The target is the N-acetyltransferase domain of Arabidopsis thaliana L-ornithine N5-acetyltransferase NATA1: VFLLEISPSPFPTTHDASSPDFTPFLETHKVDLPIEDPDREKFLPDKLNDVVVAGFVLFFPNYPSFLAKQGFYIEDIFMREPYRRKGFGKLLLTAVAKQAVKLGVGRVEWIVIDWNVNAINFYEQMGAQVFKEWRLCRLTGDALQAIDKLN

The starting design is an 83-residue minibinder: YARIRHFPVGDIDAGNSLDRSFDEVMYQYAEIARRLFEKNHDAGYAAALAELIKESLLHRGNDEQKERVLALFDALIEELRAQ

Here is the predicted structure of the unmutated complex.
């Protein structure tokens, strides 16, 4: 999972090599301040400093696919309301894409509902391709169980 | 200032949320917060992630589902903050 952190002070220079299997992804951006957040205390990992965790992106490898191509699938992306419409969602999504490039992963995929025109426009501006010709098919419940009863 | 960091949580069963019931997603997401603590030894970030997940799920559920989210995640957050 990637977490988005917000601080009034600059973050320390990268020197943390805590994961031997992953190069730490670290990117620092200056943001407009202040951001009013009445519930910020719940999202401080350390009560002794002023770093708040504002959002996350959960993503997984989806290999092998039916296309036999390794990729990342974005399961969920969430930003707390006080931090929305400030470009932070773009930072999280871009971070997944940069990690994919670093690891040699060939694609990043996710689903967006068709009426969410603002999100679709944003994704296309990033260079994402929306595949309108593909359909999600789902076989579940009684219909799935009925397949087992064909014999 | 904004920073994005990776917190390993290990592998979970790959699947989209469209194939899982609300309760299955709730328990899997609670497990993700526990794995963040286990893999990173950082109870503070694990508790913060659990709070984020709780807020996300509270926007999705019906009244009974919201009660189950509160019960599960409030206990999980208390446990993590006691570390």
């Amino acid at each position: 999972v990637f977490l988005l952190e917000i601080s009034p002070s600059p973050f320390p220079t990268t020197h943390d090599a805590s994961s031997p299997d992953f190069t730490p992804f670290l990117e620092t951006h200056k943001v407009d301040l202040p951001i009013e957040d009445p519930d910020r205390e719940k999202f401080l990992p350390d009560k002794l400093n002023d770093v708040v965790v504002a959002g996350f992106v959960l993503f997984f490898p989806n290999y092998p696919s039916f296309l036999a191509k390794q990729g990342f699938y974005i399961e969920d992306i969430f930003m707390r309301e006080p931090y929305r419409r400030k470009g932070f969602g773009k930072l999280l999504l871009t971070a997944v894409a940069k990690q994919a490039v670093k690891l040699g992963v060939g694609r990043v995929e996710w689903i967006v509902i068709d009426w969410n025109v603002n999100a679709i426009n944003f994704y296309e501006q990033m260079g994402a391709q929306v595949f309108k010709e593909w359909r999600l098919c789902r076989l579940t419940g009684d219909a799935l169980q009925a397949i087992d009863k064909l014999n | 200032y904004a920073r994005i960091r990776h917190f390993p949580v290990g592998d979970i069963d790959a699947g989209n949320s469209l194939d899982r019931s609300f309760d299955e997603v709730m328990y899997q997401y609670a497990e993700i917060a526990r794995r963040l603590f286990e893999k990173n030894h950082d109870a503070g970030y694990a508790a913060a992630l659990a709070e984020l997940i709780k807020e996300s799920l509270l926007h999705r559920g019906n009244d009974e589902q919201k009660e189950r989210v509160l019960a599960l995640f409030d206990a999980l957050i208390e446990e993590l903050r006691a570390q």

The binder's first strand pairs with the target's N-terminal strand, along V1 to S7. Its second helix lies across a largely hydrophobic target patch made of F43, V53, F56 and F78, while its first helix and the preceding loop reach target L58, F60, E75 and D76. All structures here are modeled, and the binding effects are estimates that no experiment has tested. Each variant is compared with the best design so far, which I'll call the template.

S56Y replaces a serine in the binder's second helix that rests against target F78. On a quick pass, the prediction for S56Y looks binding-neutral. The tyrosine keeps F78 and hydrogen bonds to target D76, but binder R60 loses its salt bridge to that same aspartate, so the gain and loss may cancel. S56 stays.

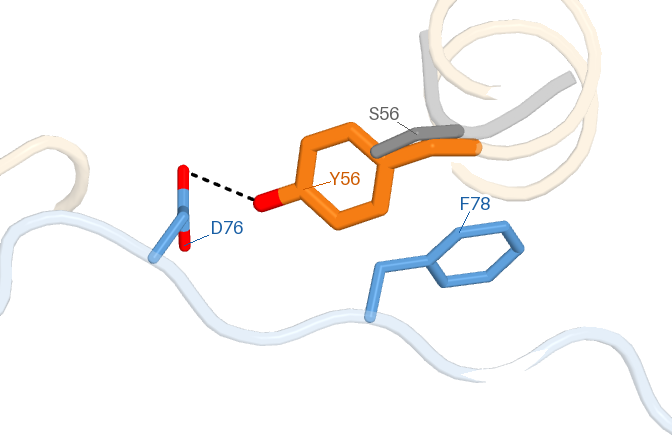
S56Y beside target D76 and F78, with the old side chain in gray, the new one in orange and target residues in blue. Only one of the repeated predictions is pictured each time, with dashes for its possible hydrogen bonds; the description keeps to bonds found in a majority of the models.

R60N changes the arginine that pairs with target D76, one turn further along the helix. With R60N, the modeled interaction is essentially undisturbed. The asparagine finds no lasting partner, while binder V9 and L18 pick up target V1 and I111, respectively. The salt bridge appears dispensable, and the template is unchanged.

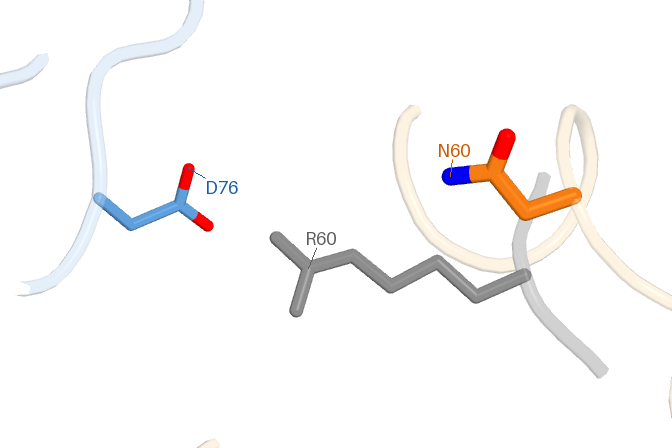
R60N and target D76.

R81W is in the third helix, where the arginine hydrogen bonds to the backbone of target K42 and sits near the similarly charged K47. The R81W variant's affinity is estimated to be close to the template's. Tryptophan lies against target P45 and K47, probably making up for the lost hydrogen bond with packing and less repulsion. It isn't kept.

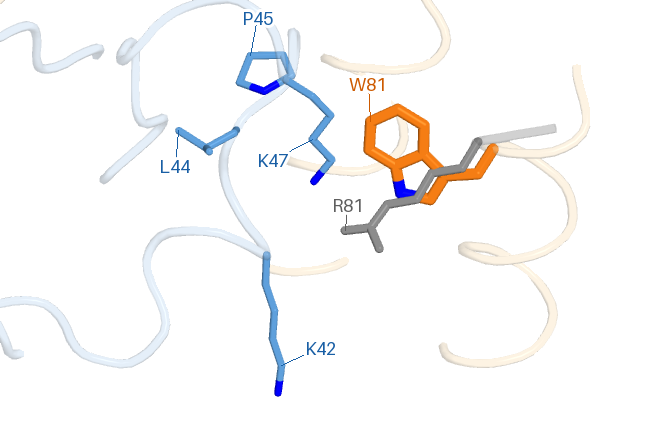
R81W near target K42, L44, P45 and K47.

E51S shortens a second-helix glutamate that leans on target K42 and F43. Relative to the template, E51S is not predicted to alter the association. Serine still touches F43 and hydrogen bonds to the K42 backbone, which suggests that neither the length nor the charge of glutamate is essential. E51 remains.

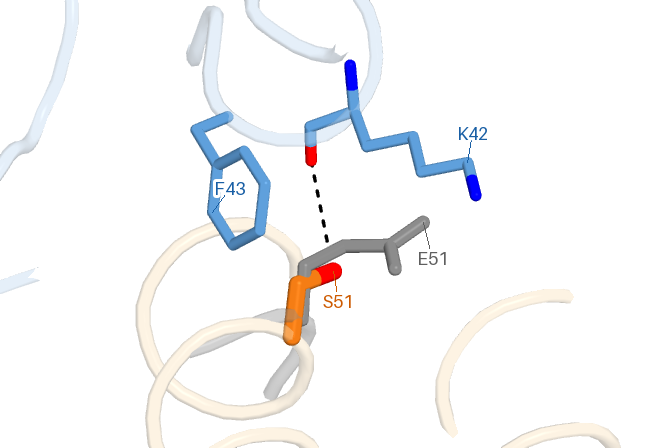
E51S with target K42 and F43.

A48V enlarges a second-helix alanine facing target F43 and V53. A quick pass on A48V suggests that it helps predicted binding, and it becomes the template. Valine keeps both partners and also reaches target L44 and P45. Its extra methyl groups likely fill hydrophobic space that alanine leaves open, although contacts shift elsewhere too, including loss of the salt bridge from binder R5 to target E5.

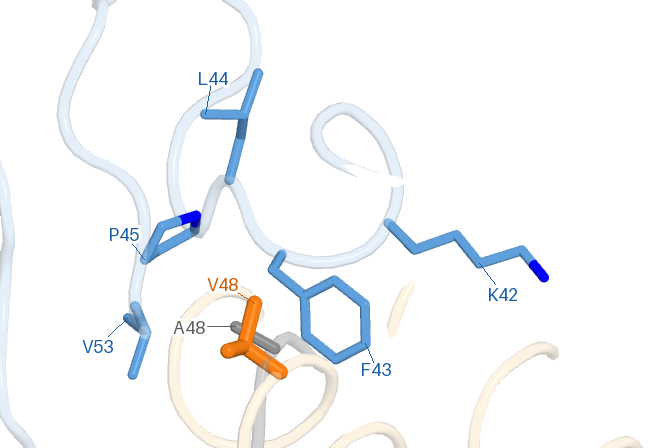
A48V among target F43, L44, P45 and V53.

E55I swaps a second-helix glutamate, which touches target F78 in this template, for a branched hydrophobe. The computed interaction is left about as it was by E55I. Isoleucine adds target F43, but binder V48 loses target L44 and binder L52 loses target V53, so packing seems merely redistributed. The template keeps E55.

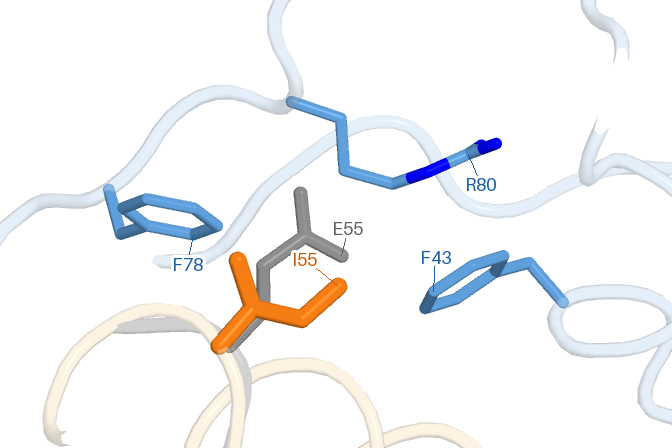
E55I alongside target F43, F78 and R80.

L49D puts an aspartate where a second-helix leucine contacts target V1 and F56. The L49D variant's affinity is estimated to be lower than the template's, so it is dropped. Aspartate only grazes target V1 and L3 and no longer reaches F56. The likely cost is lost hydrophobic packing, plus a charge that must give up water in nonpolar surroundings.

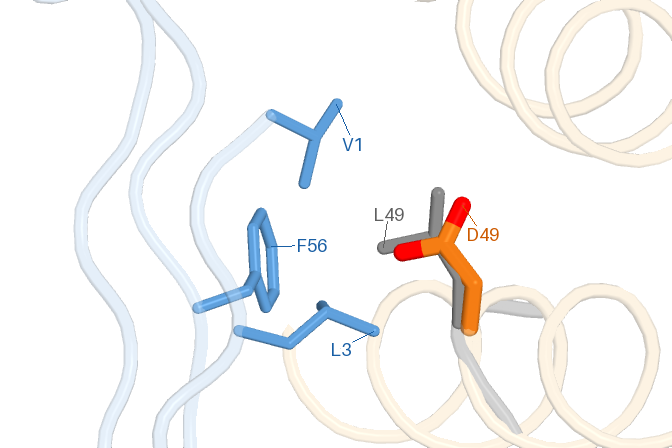
L49D with target V1, L3 and F56.

L18V trims a loop leucine that sits against target L136. Compared with the template, L18V leaves the expected association much the same. Valine touches target I111 and L136, and a backbone hydrogen bond forms with target R138. The contacts don't explain why these additions bring no benefit, and L18 stays.

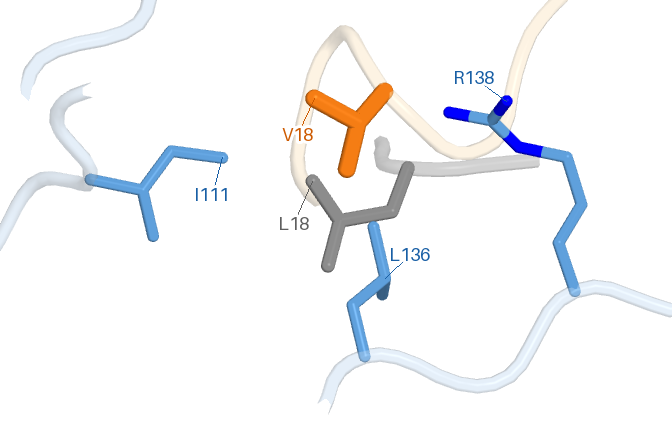
L18V near target I111, L136 and R138, with the old binder laid onto the new pose.

V9M lengthens a valine just past the binder's strand, in contact with target V1. At a quick look, V9M seems to hurt modeled binding, and it is set aside. Methionine touches the same residue, so the contacts offer no explanation. One possibility is that the compact, branched valine holds the loop in shape better than a flexible chain does.

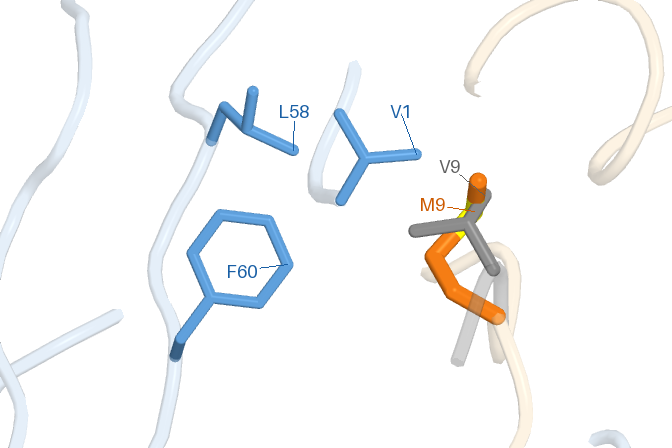
V9M and target V1, L58 and F60.

F7R changes the last residue of the binder's strand, whose backbone pairs with target V1 while its ring rests on target L3. Due to F7R, the predicted interaction is severely undermined, and F7 stays. Arginine retains both contacts, though binder I12 loses target F60 and binder R81 loses its hydrogen bond to target L44. Presumably a charged, flexible chain is a poor substitute for an aromatic ring against leucine, even when it reaches the same place.

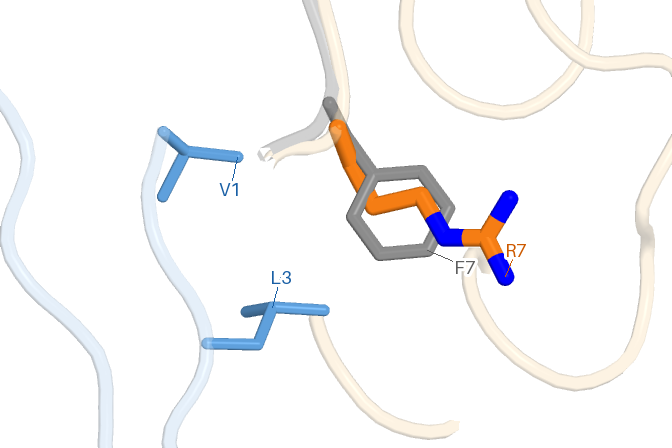
F7R beside target V1 and L3.

I12F puts a ring on the loop position where isoleucine meets target F60. Estimated affinity for the I12F variant is about that of the template. Phenylalanine also meets F60 and finds no further partner, so the added bulk apparently goes unused. It isn't carried forward.

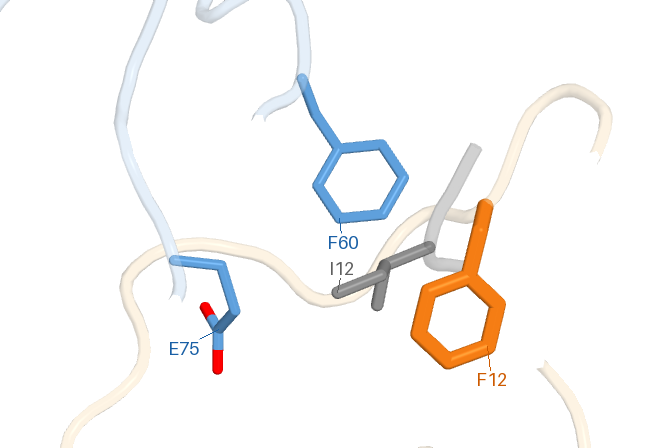
I12F with target F60 and E75.

V48L extends the valine that contacts target F43, L44, P45 and V53. Relative to the template, V48L makes no clear difference to the computed association. Leucine keeps F43, L44 and P45, but target V53 loses touch with it and with binder Y45 and L52. The site seems to accommodate the longer chain by rearranging, without a net gain. V48 stays.

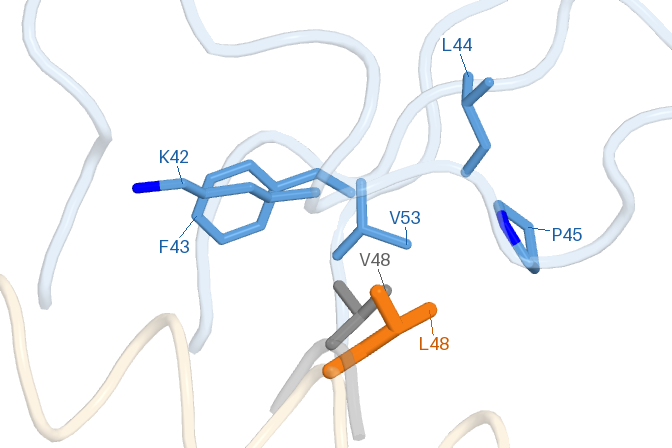
V48L among target F43, L44, P45 and V53.

I12L moves the branch point of the loop side chain lying on target F60. A quick pass on I12L reads as binding-neutral in the model, so the template stands. Leucine holds the same contact. Taken with I12F, this suggests that F60 accepts hydrophobic partners of several shapes.

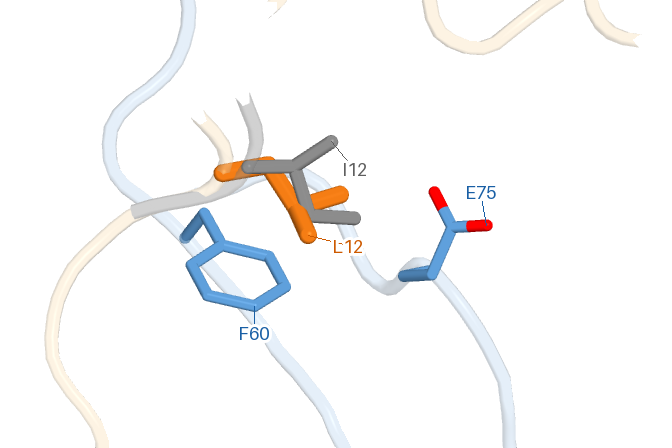
I12L with target F60 and E75.

Q65E adds a negative charge at a third-helix glutamine that has no persistent target contact. The interaction is expected to be undisturbed by Q65E. Glutamate doesn't engage the target either, probably because the position is too far from the interface to matter. Q65 is retained.

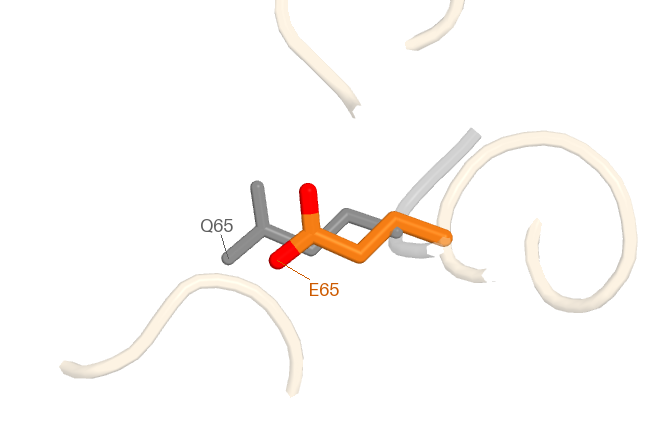
Q65E, with no target residue close enough to be drawn.

E55D shortens the glutamate next to target F78 while preserving its charge. The E55D variant's affinity is estimated to be near the template's, and it isn't adopted. Aspartate still touches F78. With glutamate, aspartate and isoleucine all faring alike, this position appears fairly indifferent to charge.

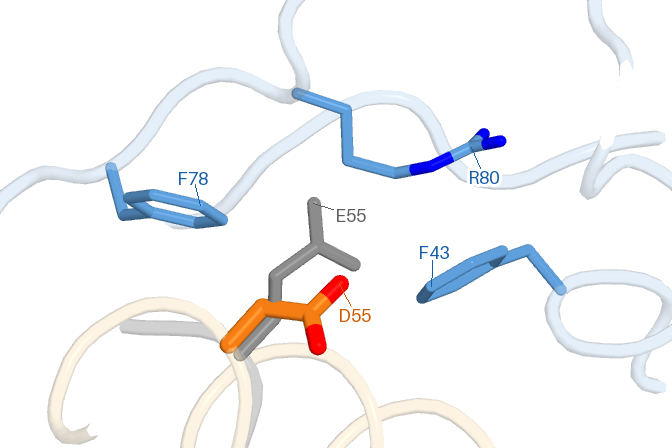
E55D alongside target F43, F78 and R80.

Y1M replaces the binder's first residue, which pairs with the backbone of target S7 and lies against target P8, S9, P10, F11 and T28. Relative to the template, Y1M strengthens the predicted association, making Y1M+A48V the new template. Methionine preserves the backbone pairing and touches P10, F11 and T28. Gaining no partner, it has no obvious advantage in contacts, though a flexible chain may settle here more easily than a rigid ring.

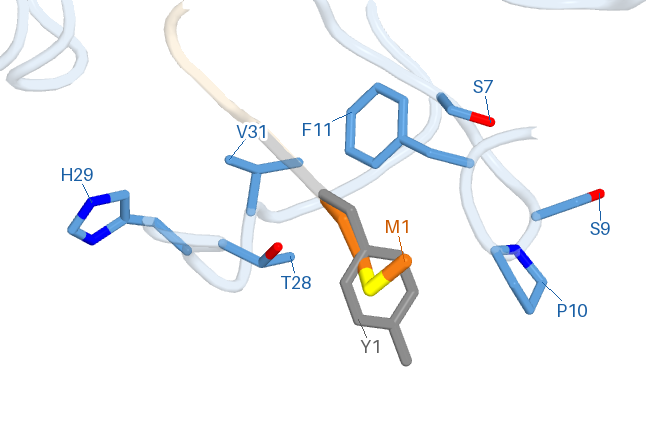
Y1M surrounded by target S7, S9, P10, F11 and T28.

R5Y changes a mid-strand arginine that pairs with the backbone of target L3 and, in this template, touches target T14 and forms salt bridges with target E5 and D16. On a quick pass, R5Y seems to hurt predicted binding badly, and R5 stays. Tyrosine keeps only the backbone pairing, and binder D19 also loses a salt bridge to target R138. The likeliest cause is that a neutral ring cannot complement the target's acidic side chains here.

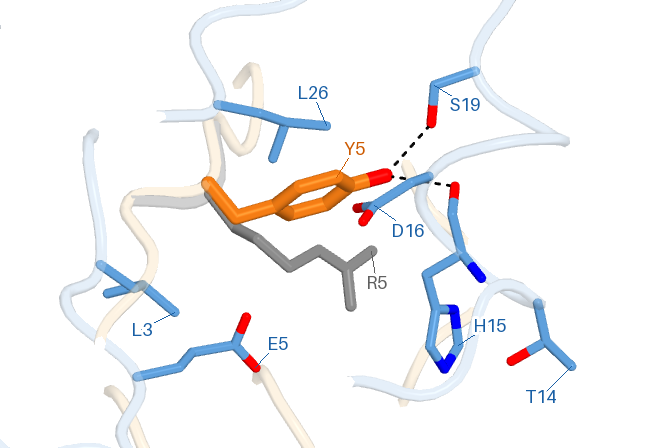
R5Y near target L3, E5, T14 and D16.

G44M adds a side chain to a second-helix glycine that only brushes target P45. With G44M in place, the modeled interaction is about as strong as before. Methionine settles against P45, but binder Y45 and L52 both lose target V53, which may offset the gain. The template keeps G44.

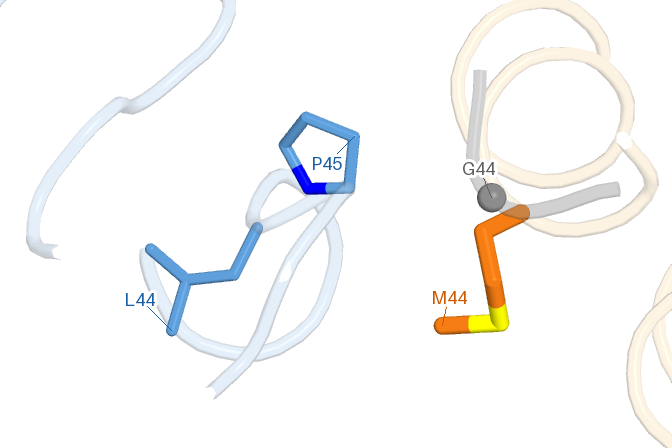
G44M beside target L44 and P45.

H6S shrinks a strand histidine that contacts target F2 and F22. The H6S variant's affinity is estimated to be higher than the template's, so the substitution is kept. Serine retains both aromatic neighbors, adds target F25, and hydrogen bonds to the F25 backbone through both its own backbone and its hydroxyl. Binder M1 also gains target H29 and K30, and binder A2 gains target V31. The smaller residue plausibly lets this second target strand close up along the binder's.

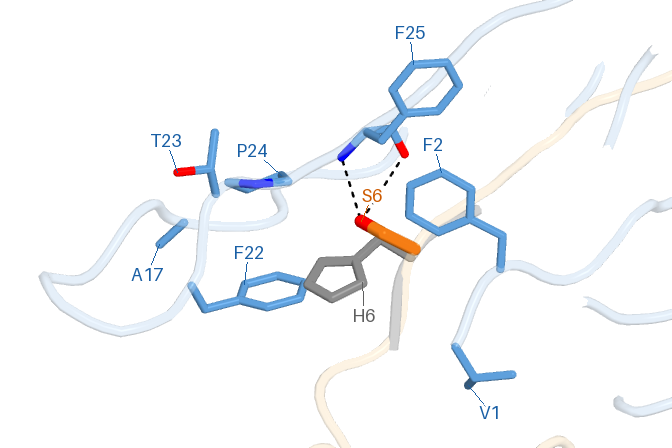
H6S among target F2, F22, P24 and F25.

The best design overall is Y1M+H6S+A48V, predicted to bind far better than the start and with a confidently modeled interface: MARIRSFPVGDIDAGNSLDRSFDEVMYQYAEIARRLFEKNHDAGYAAVLAELIKESLLHRGNDEQKERVLALFDALIEELRAQ

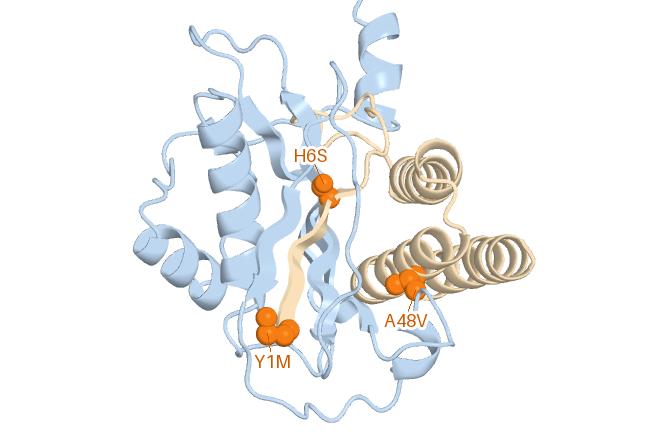
The whole final complex, with the target in pale blue, the binder in pale orange and the side chains that differ from the start as orange spheres.

For this target, the predictions favor a binder strand that pairs on both edges, with target V1 to S7 on one side and F25 to H29 on the other. Along that strand they prefer methionine to tyrosine at position 1 and a small, hydrogen-bonding serine to histidine at 6. They also favor arginine at 5, facing target E5 and D16, and phenylalanine at 7, against target L3. Backbone pairing alone seems insufficient, since it survives in both R5Y and F7R. Binder I4 sits among target F2, L4, F25, L91, L92 and A95, though no variant tests it.

On the second helix, the models favor aliphatic side chains over the hydrophobic patch: valine or leucine in place of alanine at 48, against target F43, L44 and P45, and leucine at 49, against target V1 and F56. Binder Y45, L52 and I53 complete that face but are likewise untested. In the loop, valine is preferred to methionine at 9, while isoleucine, leucine and phenylalanine all serve at 12.

The changes to avoid, going by the predictions, are putting a charge in place of the hydrophobic residues at 7 or 49 and giving up the positive charge at 5. Binder positions 18, 44, 51, 55, 56, 60, 65 and 81 tolerate the substitutions tried, but even where those add a contact, they bring no expected gain in binding.